# Shaping a nanobody against a strand surface of EF1B

The surface this nanobody covers is made mostly of β-strands, where hydrophobic side chains lie among lysines and glutamines. It belongs to a protein from Oppiidae mites that contains the guanine nucleotide exchange domain of translation elongation factor EF1B beta/delta. Structure predictions, rather than experiments, provide every pose and binding effect described here.

Target sequence: MVVSVQQVDEEAEKAKAERVQAYHEKKSKKAAVIAKSNVILDVKPWDDETDMKAMEAKVRTIAMDGLVWGVSKLVPLAYGIFKLQIVCVVEDEKVSIDDLTEQIEAFEDFVQSVDIAAFQKI

Starting nanobody: QVQLVETGGGLVQPGGSLKLSCAASGSIDDNYMVGWYRQAPGKQRELVATMWGEYILGSEDSVKGRFTISRDNAKNTVYLQMNSLKPEDTAVYYCNAQDTLRKGVDYWGQGTQVTVSS

Co-folded model of the target and the binder:
Amino acid sequence: MVVSVQQVDEEAEKAKAERVQAYHEKKSKKAAVIAKSNVILDVKPWDDETDMKAMEAKVRTIAMDGLVWGVSKLVPLAYGIFKLQIVCVVEDEKVSIDDLTEQIEAFEDFVQSVDIAAFQKI
Amino acid sequence: QVQLVETGGGLVQPGGSLKLSCAASGSIDDNYMVGWYRQAPGKQRELVATMWGEYILGSEDSVKGRFTISRDNAKNTVYLQMNSLKPEDTAVYYCNAQDTLRKGVDYWGQGTQVTVSS
């Protein structure tokens, strides 16, 4: 049986193309690394008469693509006044912390200020 | 000023276990967010597991179910229990602690080598 040089070249090119295609399929199936961060926010009320449960409920109504709320706790600030520390996980490319802070501060009846208490890139 | 010192690293066979310790020279209480990071040669440092007070906030997907972060505030120590170790877990492991009450207070240890090889 005689195999021509052209037929051998075509089989080699087909095999190369199949390897290249398999490589691209494997690469495209790699899990994308989505940059995320854990953020703890300090949410301060105006005074000791602020309903801290209602304030937290308002904060948790904020929905943004790439934002997930986590655990929270109340931290004493001064005599009778607490701040809310609340965790969120944000996708870095989808969520601006400045924008999130502005939305929380828009609850003007409850919220005096928002600061970042801790930041941890995942 | 708090210093963090990691211990417990070493050479272990695949499938084995190690427990890392991170001893703090000062008080690390429940207001700290603490975590373990790792860095393999030629790779960026990545978060492995983290907790805030008593809450475990999460762990990296490839170690979920195998690695467990914990802490003992009486000993000012943070732990990482590593089970079912794989060669891809080979890295330098670093301890980190951030004080959520004092802005800008962020401490890092010098790291401990973990090598998983037959």

Residues are numbered sequentially along each chain, not by an antibody scheme. Every swap is in the nanobody, and each mutant is built on and compared with the running best.

At the start, the nanobody's CDR1 hydrogen-bonds to target Lys73 through Asn31 and the Asp30 backbone. CDR2 lays Trp52 across the strands, and CDR3 hydrogen-bonds to target Gln85 and the backbone of target Phe119. Framework Leu47 rests against target Gln120 and Ile122.

## 1. Gly35→Arg, Asp99→Glu, Leu101→Phe

All three original residues make only glancing contact: Gly35 with target Gln120, Asp99 with target Ala117, and Leu101 with target Val75, Lys83 and Gln85. Predicted affinity falls sharply, and no reliable pose emerges. Every swap adds bulk, so crowding is plausible.

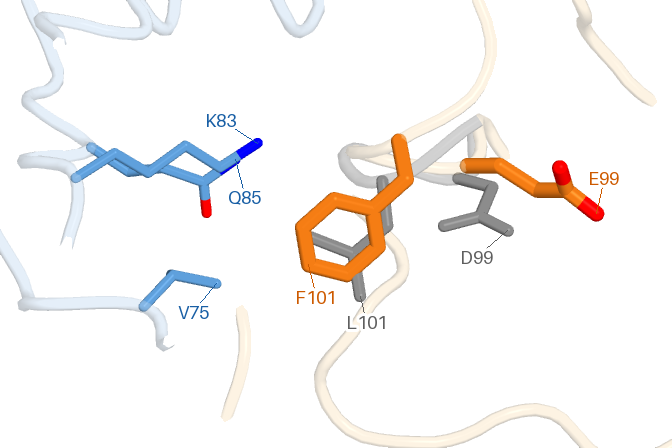
Leu101→Phe and Asp99→Glu on the earlier pose near target Val75, Lys83 and Gln85, with old side chains gray, new ones orange and target residues blue. In every panel, a dashed line is a polar contact in that particular model; only those that persist from model to model count as bonds in the text.

## 2. Asn31→Phe, Gly53→Thr, Lys103→Pro

Asn31 hydrogen-bonds to target Lys73, Gly53 has no steady partner, and Lys103 grazes target Asp115 and Ile116. Predicted affinity rises, and all three swaps are carried forward.

Phe31 now lies against target Val75, Thr53 against Lys73 and Pro103 against Ala117. Target Lys73 also trades its bond to the nanobody's Asp30 backbone for a salt bridge with Glu54. Added packing and charge pairing probably outweigh the lost hydrogen bonds, though no one swap can take the credit.

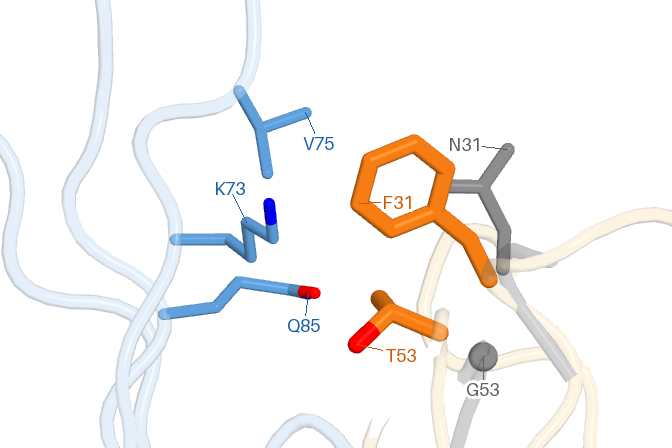
Asn31→Phe and Gly53→Thr beside target Lys73, Val75 and Gln85.

## 3. Trp52→His, Thr100→Trp, Pro103→Phe

Trp52 covers target Ile40, Val71, Ser72, Lys73, Gln85 and Val87. Thr100 hydrogen-bonds to target Gln85 through both backbone and side chain, while Pro103 meets target Ala117. The combination is predicted to diminish binding greatly, leaving the pose uncertain. Histidine offers less nonpolar surface than tryptophan, and the two new CDR3 rings may be hard to accommodate.

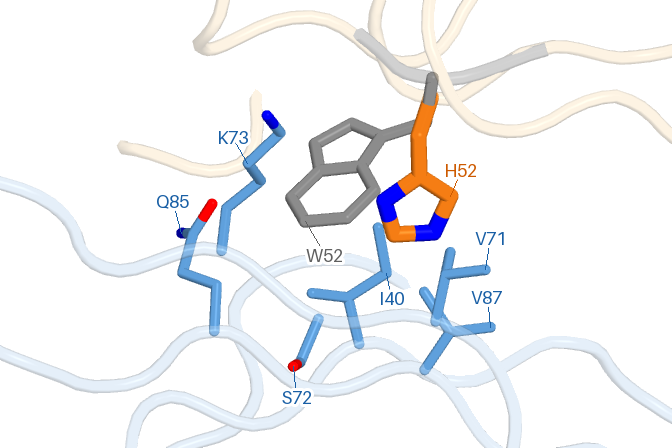
Trp52→His on the earlier pose, with target Ile40, Val71, Ser72, Lys73, Gln85 and Val87.

## 4. Thr50→Tyr, Trp52→Phe, Tyr55→Thr

Thr50 both packs against and hydrogen-bonds to target Gln120, Trp52 spans its broad patch, and Tyr55 leans on target Val71. Predicted affinity falls steeply, with no dependable placement of the nanobody. Shrinking two aromatics while enlarging Thr50 likely spoils the fit of CDR2.

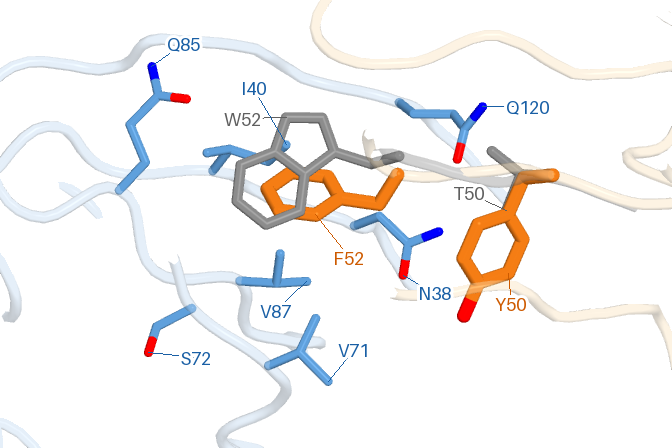
Trp52→Phe and Thr50→Tyr on the earlier pose, near target Ile40, Val71, Val87 and Gln120.

## 5. Tyr55→Lys, Thr100→Val, Leu101→Tyr

Tyr55 contacts target Val71, Thr100 bonds to target Gln85, and Leu101 skims target Val75, Lys83 and Gln85. A large fall in predicted affinity follows, and the pose is unresolved. Valine matches threonine's shape but lacks its hydroxyl, a possible cost that cannot be separated from the other two swaps.

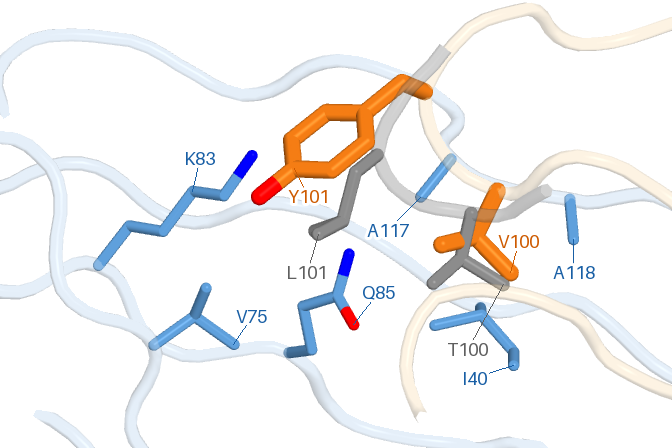
Thr100→Val and Leu101→Tyr on the earlier pose, near target Val75, Lys83 and Gln85.

## 6. Trp52→Phe

Here only Trp52 changes, the residue stretching from target Ile40 and Val87 to Val71, Lys73 and Gln85. The swap is predicted to diminish binding severely.

Phe52 keeps target Ile40, Lys73 and Val87 but no longer reaches Val71, Ser72 or Gln85. Target Lys73 loses its salt bridge with nanobody Glu54 and returns to the Asp30 backbone. Aromatic character alone seems insufficient: the patch appears to need the breadth of tryptophan's fused rings.

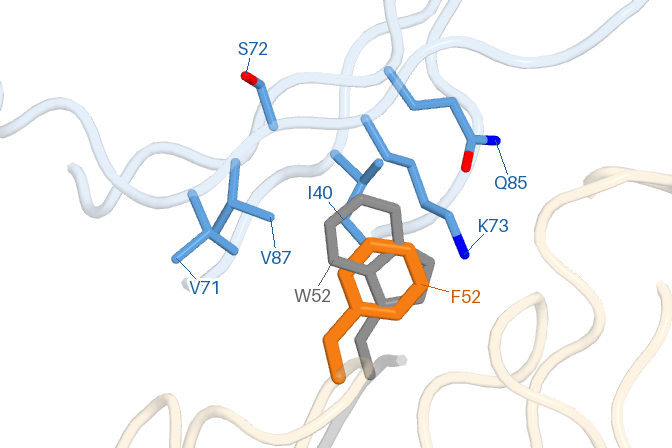
Trp52→Phe against target Ile40, Val71, Ser72, Lys73, Gln85 and Val87.

## 7. Met33→Leu

Met33, in CDR1, packs against target Ile40 and Gln120. With leucine, predicted affinity rises, and this mutant becomes the running best.

Leu33 has the same partners, so the contacts do not explain the gain. A branched, less flexible side chain may fill the space with a smaller loss of freedom.

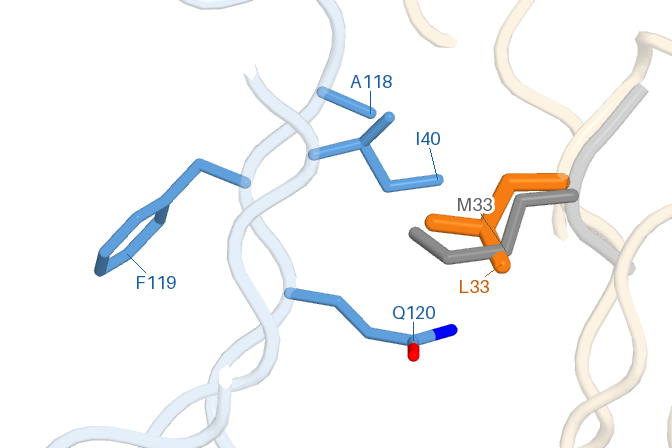
Met33→Leu beside target Ile40, Ala118, Phe119 and Gln120.

## 8. Leu33→Tyr, Glu54→Asp, Leu57→Glu

Leu33 sits against target Ile40 and Gln120, Glu54 pairs with target Lys73, and Leu57 brushes target Asn38, Val71 and Val87. Predicted affinity falls a long way, and no trustworthy pose is found. Added bulk at 33, a shorter acid at 54 and a charge beside the target's valines could each contribute.

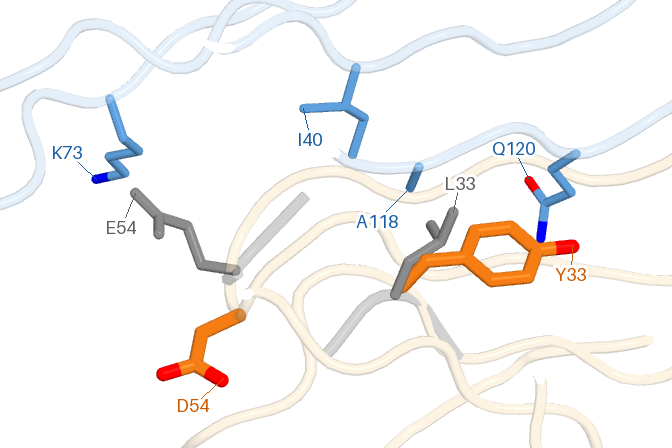
Leu33→Tyr and Glu54→Asp on the earlier pose, near target Ile40, Lys73, Ala118 and Gln120.

## 9. Thr53→Asp

Thr53 rests against target Lys73. Placing an acid here is predicted to diminish binding.

Asp53 keeps the packing and forms a salt bridge with that lysine, which also regains its bond to the nanobody's Asp30 backbone. However, the Glu54 bridge disappears. The neighboring acids probably compete for one positive charge, so the new pair replaces an existing one instead of adding to it.

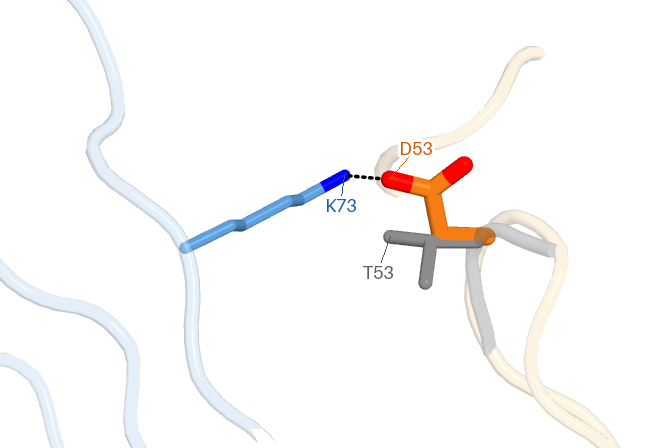
Thr53→Asp next to target Lys73.

## 10. Leu33→Phe

Leu33 occupies the space by target Ile40 and Gln120. Predicted affinity falls markedly with phenylalanine.

The ring retains both partners and adds target Asn38 and Ala118. Touching more residues need not mean fitting better: this space likely suits a medium aliphatic side chain, and a rigid ring may strain its surroundings.

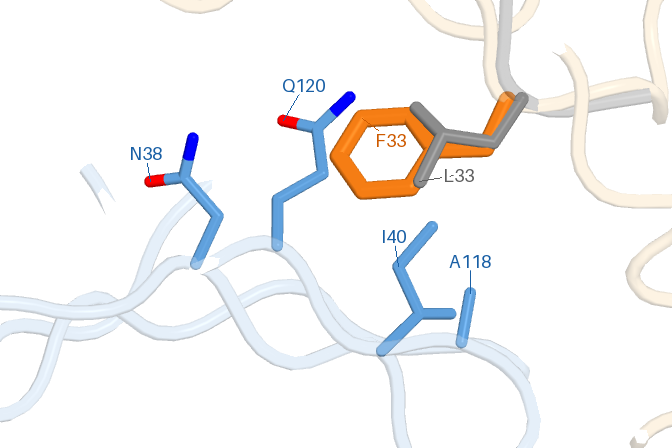
Leu33→Phe among target Asn38, Ile40, Ala118 and Gln120.

## 11. Leu57→Glu

Leu57 is in only light contact with target Asn38, Val71 and Val87. The swap is predicted to diminish binding greatly.

Glu57 finds no steady partner, and the nanobody shifts, losing the contact of Tyr55 with target Val71 and the bridge from Glu54 to target Lys73. A carboxylate probably pays too much to shed water beside two valines.

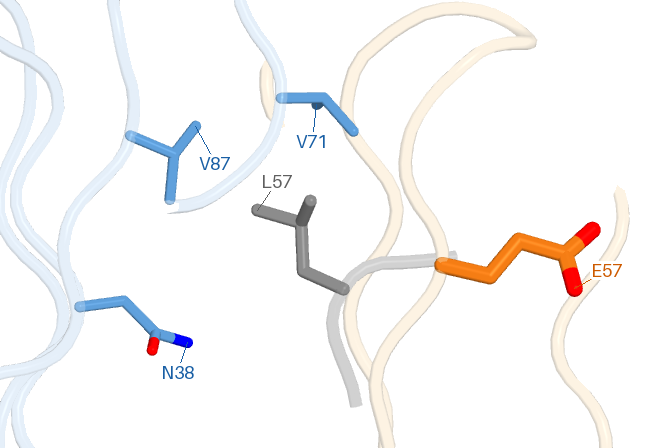
Leu57→Glu near target Asn38, Val71 and Val87.

## 12. Leu57→Val

The same leucine, at the edge of target Asn38, Val71 and Val87, now gives way to a smaller hydrophobic residue. Predicted affinity falls sharply.

Val57 just grazes target Asn38 and misses both valines. Taken with the glutamate mutant, this suggests that position 57 needs reach as well as nonpolar character.

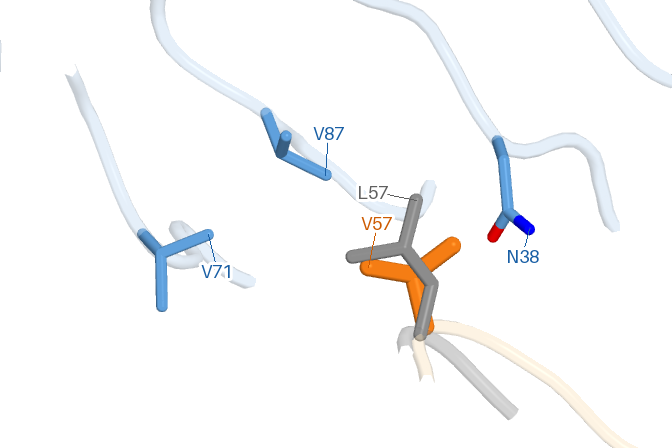
Leu57→Val near target Asn38, Val71 and Val87.

## 13. Gly35→Phe, Thr53→Pro, Tyr55→Ser

Gly35 lies just within reach of target Gln120, Thr53 meets target Lys73, and Tyr55 covers target Val71. Together the swaps are predicted to diminish binding heavily, and the pose becomes unreliable. Phenylalanine may crowd the glycine's site, proline may distort CDR2, and serine offers little cover for a valine.

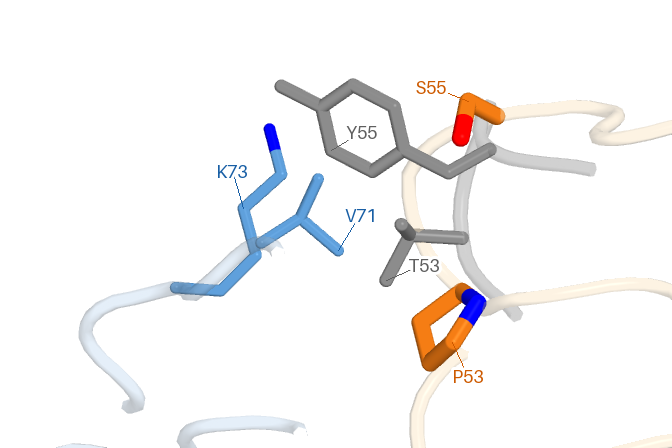
Tyr55→Ser and Thr53→Pro on the earlier pose, with target Val71 and Lys73.

## 14. Phe31→Lys, Thr53→Ile, Thr100→Ile

Phe31 packs against target Val75 and Thr53 against target Lys73, while Thr100 bonds to target Gln85. The fall in predicted affinity is large.

The nanobody docks differently. Lys31 has no steady contact, Ile53 moves to target Gln120, and Ile100 meets target Val87 while forming a backbone-to-backbone hydrogen bond with target Val71. These contacts apparently do not make up for the original arrangement.

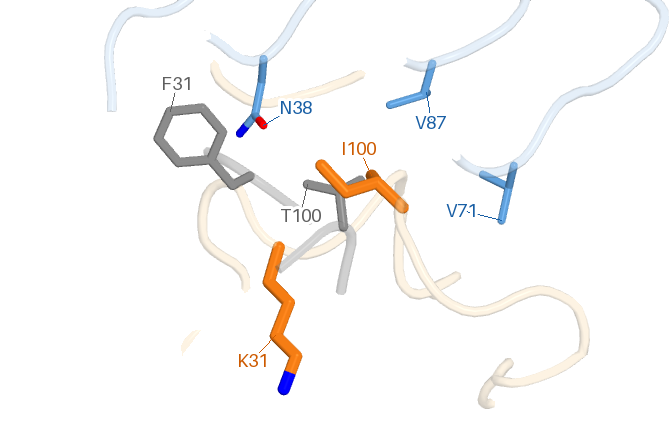
Thr100→Ile and Phe31→Lys, with the old binder laid onto the new pose, and target Asn38, Val71 and Val87.

## 15. Tyr55→Glu, Pro103→Lys, Asp106→Glu

Tyr55 contacts target Val71, Pro103 contacts target Ala117, and Asp106 has no steady partner. Predicted affinity falls.

Glu55 still meets target Val71, Lys103 only skims target Asp115 and Ile116, and Glu106 stays free. Nanobody Leu101 gains packing on target Val75, but Glu54 loses its bridge to target Lys73. Losing that bridge and the proline's packing may account for the decline.

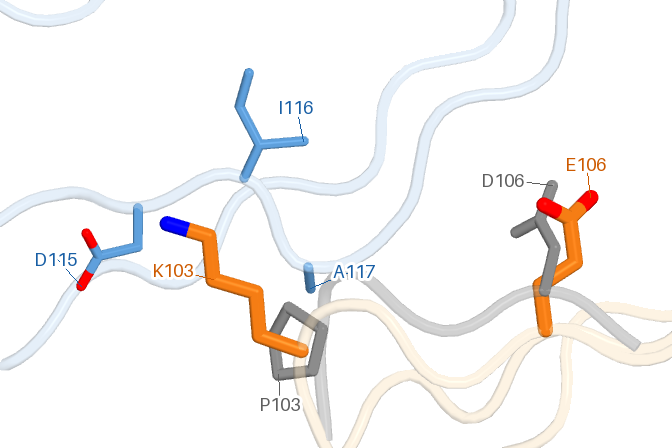
Pro103→Lys and Asp106→Glu, with target Asp115, Ile116 and Ala117.

## 16. Glu54→Tyr, Leu101→Ile, Pro103→Tyr

Glu54 pairs with target Lys73, Leu101 brushes target Val75, Lys83 and Gln85, and Pro103 sits on target Ala117. This mutant is predicted to diminish binding substantially.

The pose shifts. Tyr103 retains target Ala117 and Ile101 remains marginal, but Tyr54 has no steady contact. The missing salt bridge is a likely contributor, although it is not tested alone.

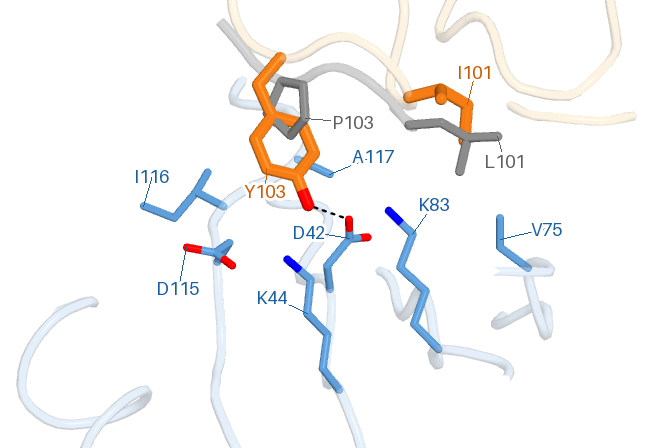
Pro103→Tyr and Leu101→Ile near target Val75, Lys83, Asp115, Ile116 and Ala117.

## 17. Leu57→Val, Asp99→Thr, Thr100→Asp

Leu57 grazes target Asn38, Val71 and Val87, Asp99 grazes target Ala117, and Thr100 bonds to target Gln85. Predicted affinity falls far, with no convincing pose. Val57 is already costly by itself, so little can be inferred about the CDR3 swaps.

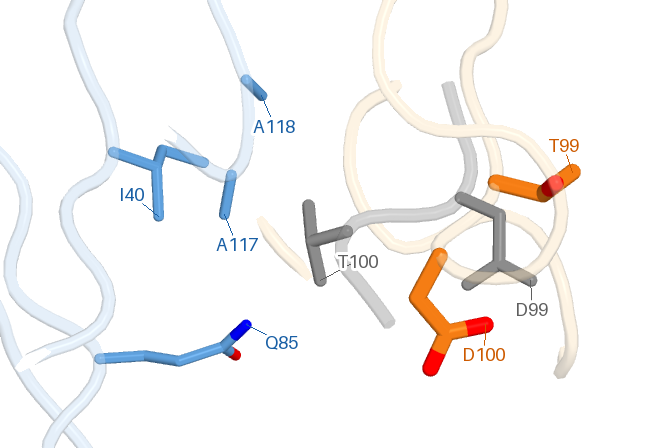
Thr100→Asp and Asp99→Thr near target Ile40, Gln85, Ala117 and Ala118.

## 18. Thr50→Ser, Leu57→His, Asp99→Asn

Thr50 bonds to and packs against target Gln120, Leu57 borders target Asn38, Val71 and Val87, and Asp99 lies near target Ala117. The swaps are predicted to diminish binding strongly, and the nanobody cannot be placed with confidence. Serine gives up a methyl group, and polar histidine may be a poor neighbor for the valines.

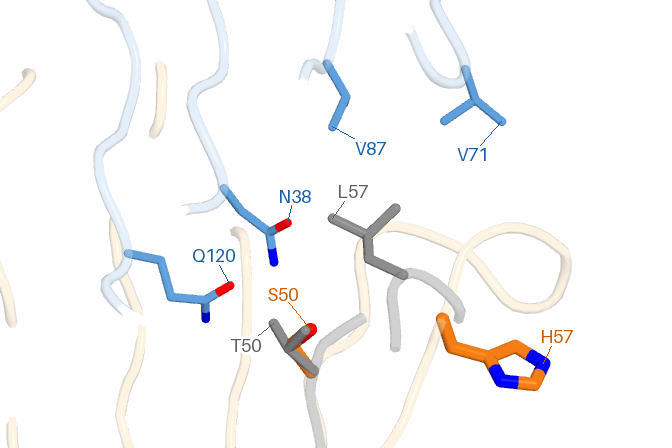
Thr50→Ser and Leu57→His on the earlier pose, with target Asn38, Val71, Val87 and Gln120.

## 19. Gly58→Tyr, Gln98→Met, Asp106→Glu

Gly58 and Asp106 lack steady contacts, while Gln98 hydrogen-bonds to the backbone of target Phe119. The trio is predicted to boost binding and joins the running best.

Tyr58 reaches target Ile122, and Met98 replaces the hydrogen bond with packing against target Phe119 and Gln120. Glu106 remains free, and Leu33 loses touch with target Ile40. Wider coverage of the target's C-terminal end probably explains the gain, though the swaps are not separated.

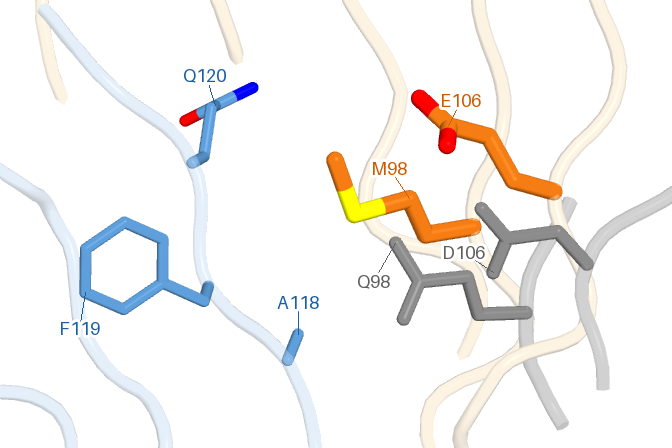
Gln98→Met and Asp106→Glu, with target Ala118, Phe119 and Gln120.

## What the target wants from a binder

The best design overall combines Asn31→Phe, Met33→Leu, Gly53→Thr, Gly58→Tyr, Gln98→Met, Lys103→Pro and Asp106→Glu. Its predicted affinity is far above that of the starting nanobody, and its interface is modelled with confidence.

Final nanobody: QVQLVETGGGLVQPGGSLKLSCAASGSIDDFYLVGWYRQAPGKQRELVATMWTEYILYSEDSVKGRFTISRDNAKNTVYLQMNSLKPEDTAVYYCNAMDTLRPGVEYWGQGTQVTVSS

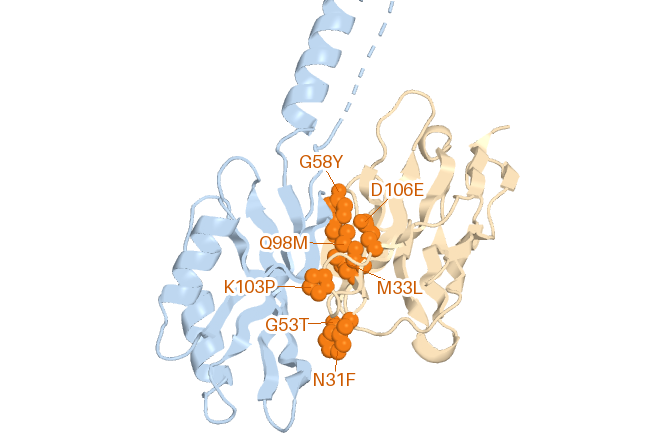
The final complex, with the target pale blue, the nanobody pale orange and side chains that differ from the start shown as orange spheres.

Single swaps give the clearest lessons. The predictions favor a broad tryptophan at nanobody position 52 over the target's Ile40, Val71 and Val87 patch. They favor leucine at 57, long enough to reach target Val87, and a medium aliphatic residue at 33 beside target Gln120.

Other preferences rest mainly on combined swaps. Around target Lys73, the predictions favor one acid, Glu54, with Thr53 and Phe31 packing alongside. Threonines at 50 and 100 supply hydrogen bonds to target Gln120 and Gln85. Nonpolar surface completes the interface: Phe31 on target Val75, Tyr55 on Val71, Pro103 on Ala117, Met98 on Phe119, and Leu47 and Tyr58 on Ile122.

The predictions disfavor a smaller ring at 52, an aromatic at 33, a shorter or acidic residue at 57, and a second acid at 53. Bulky replacements for Gly35 also appear unfavorable, although they occur only alongside other swaps.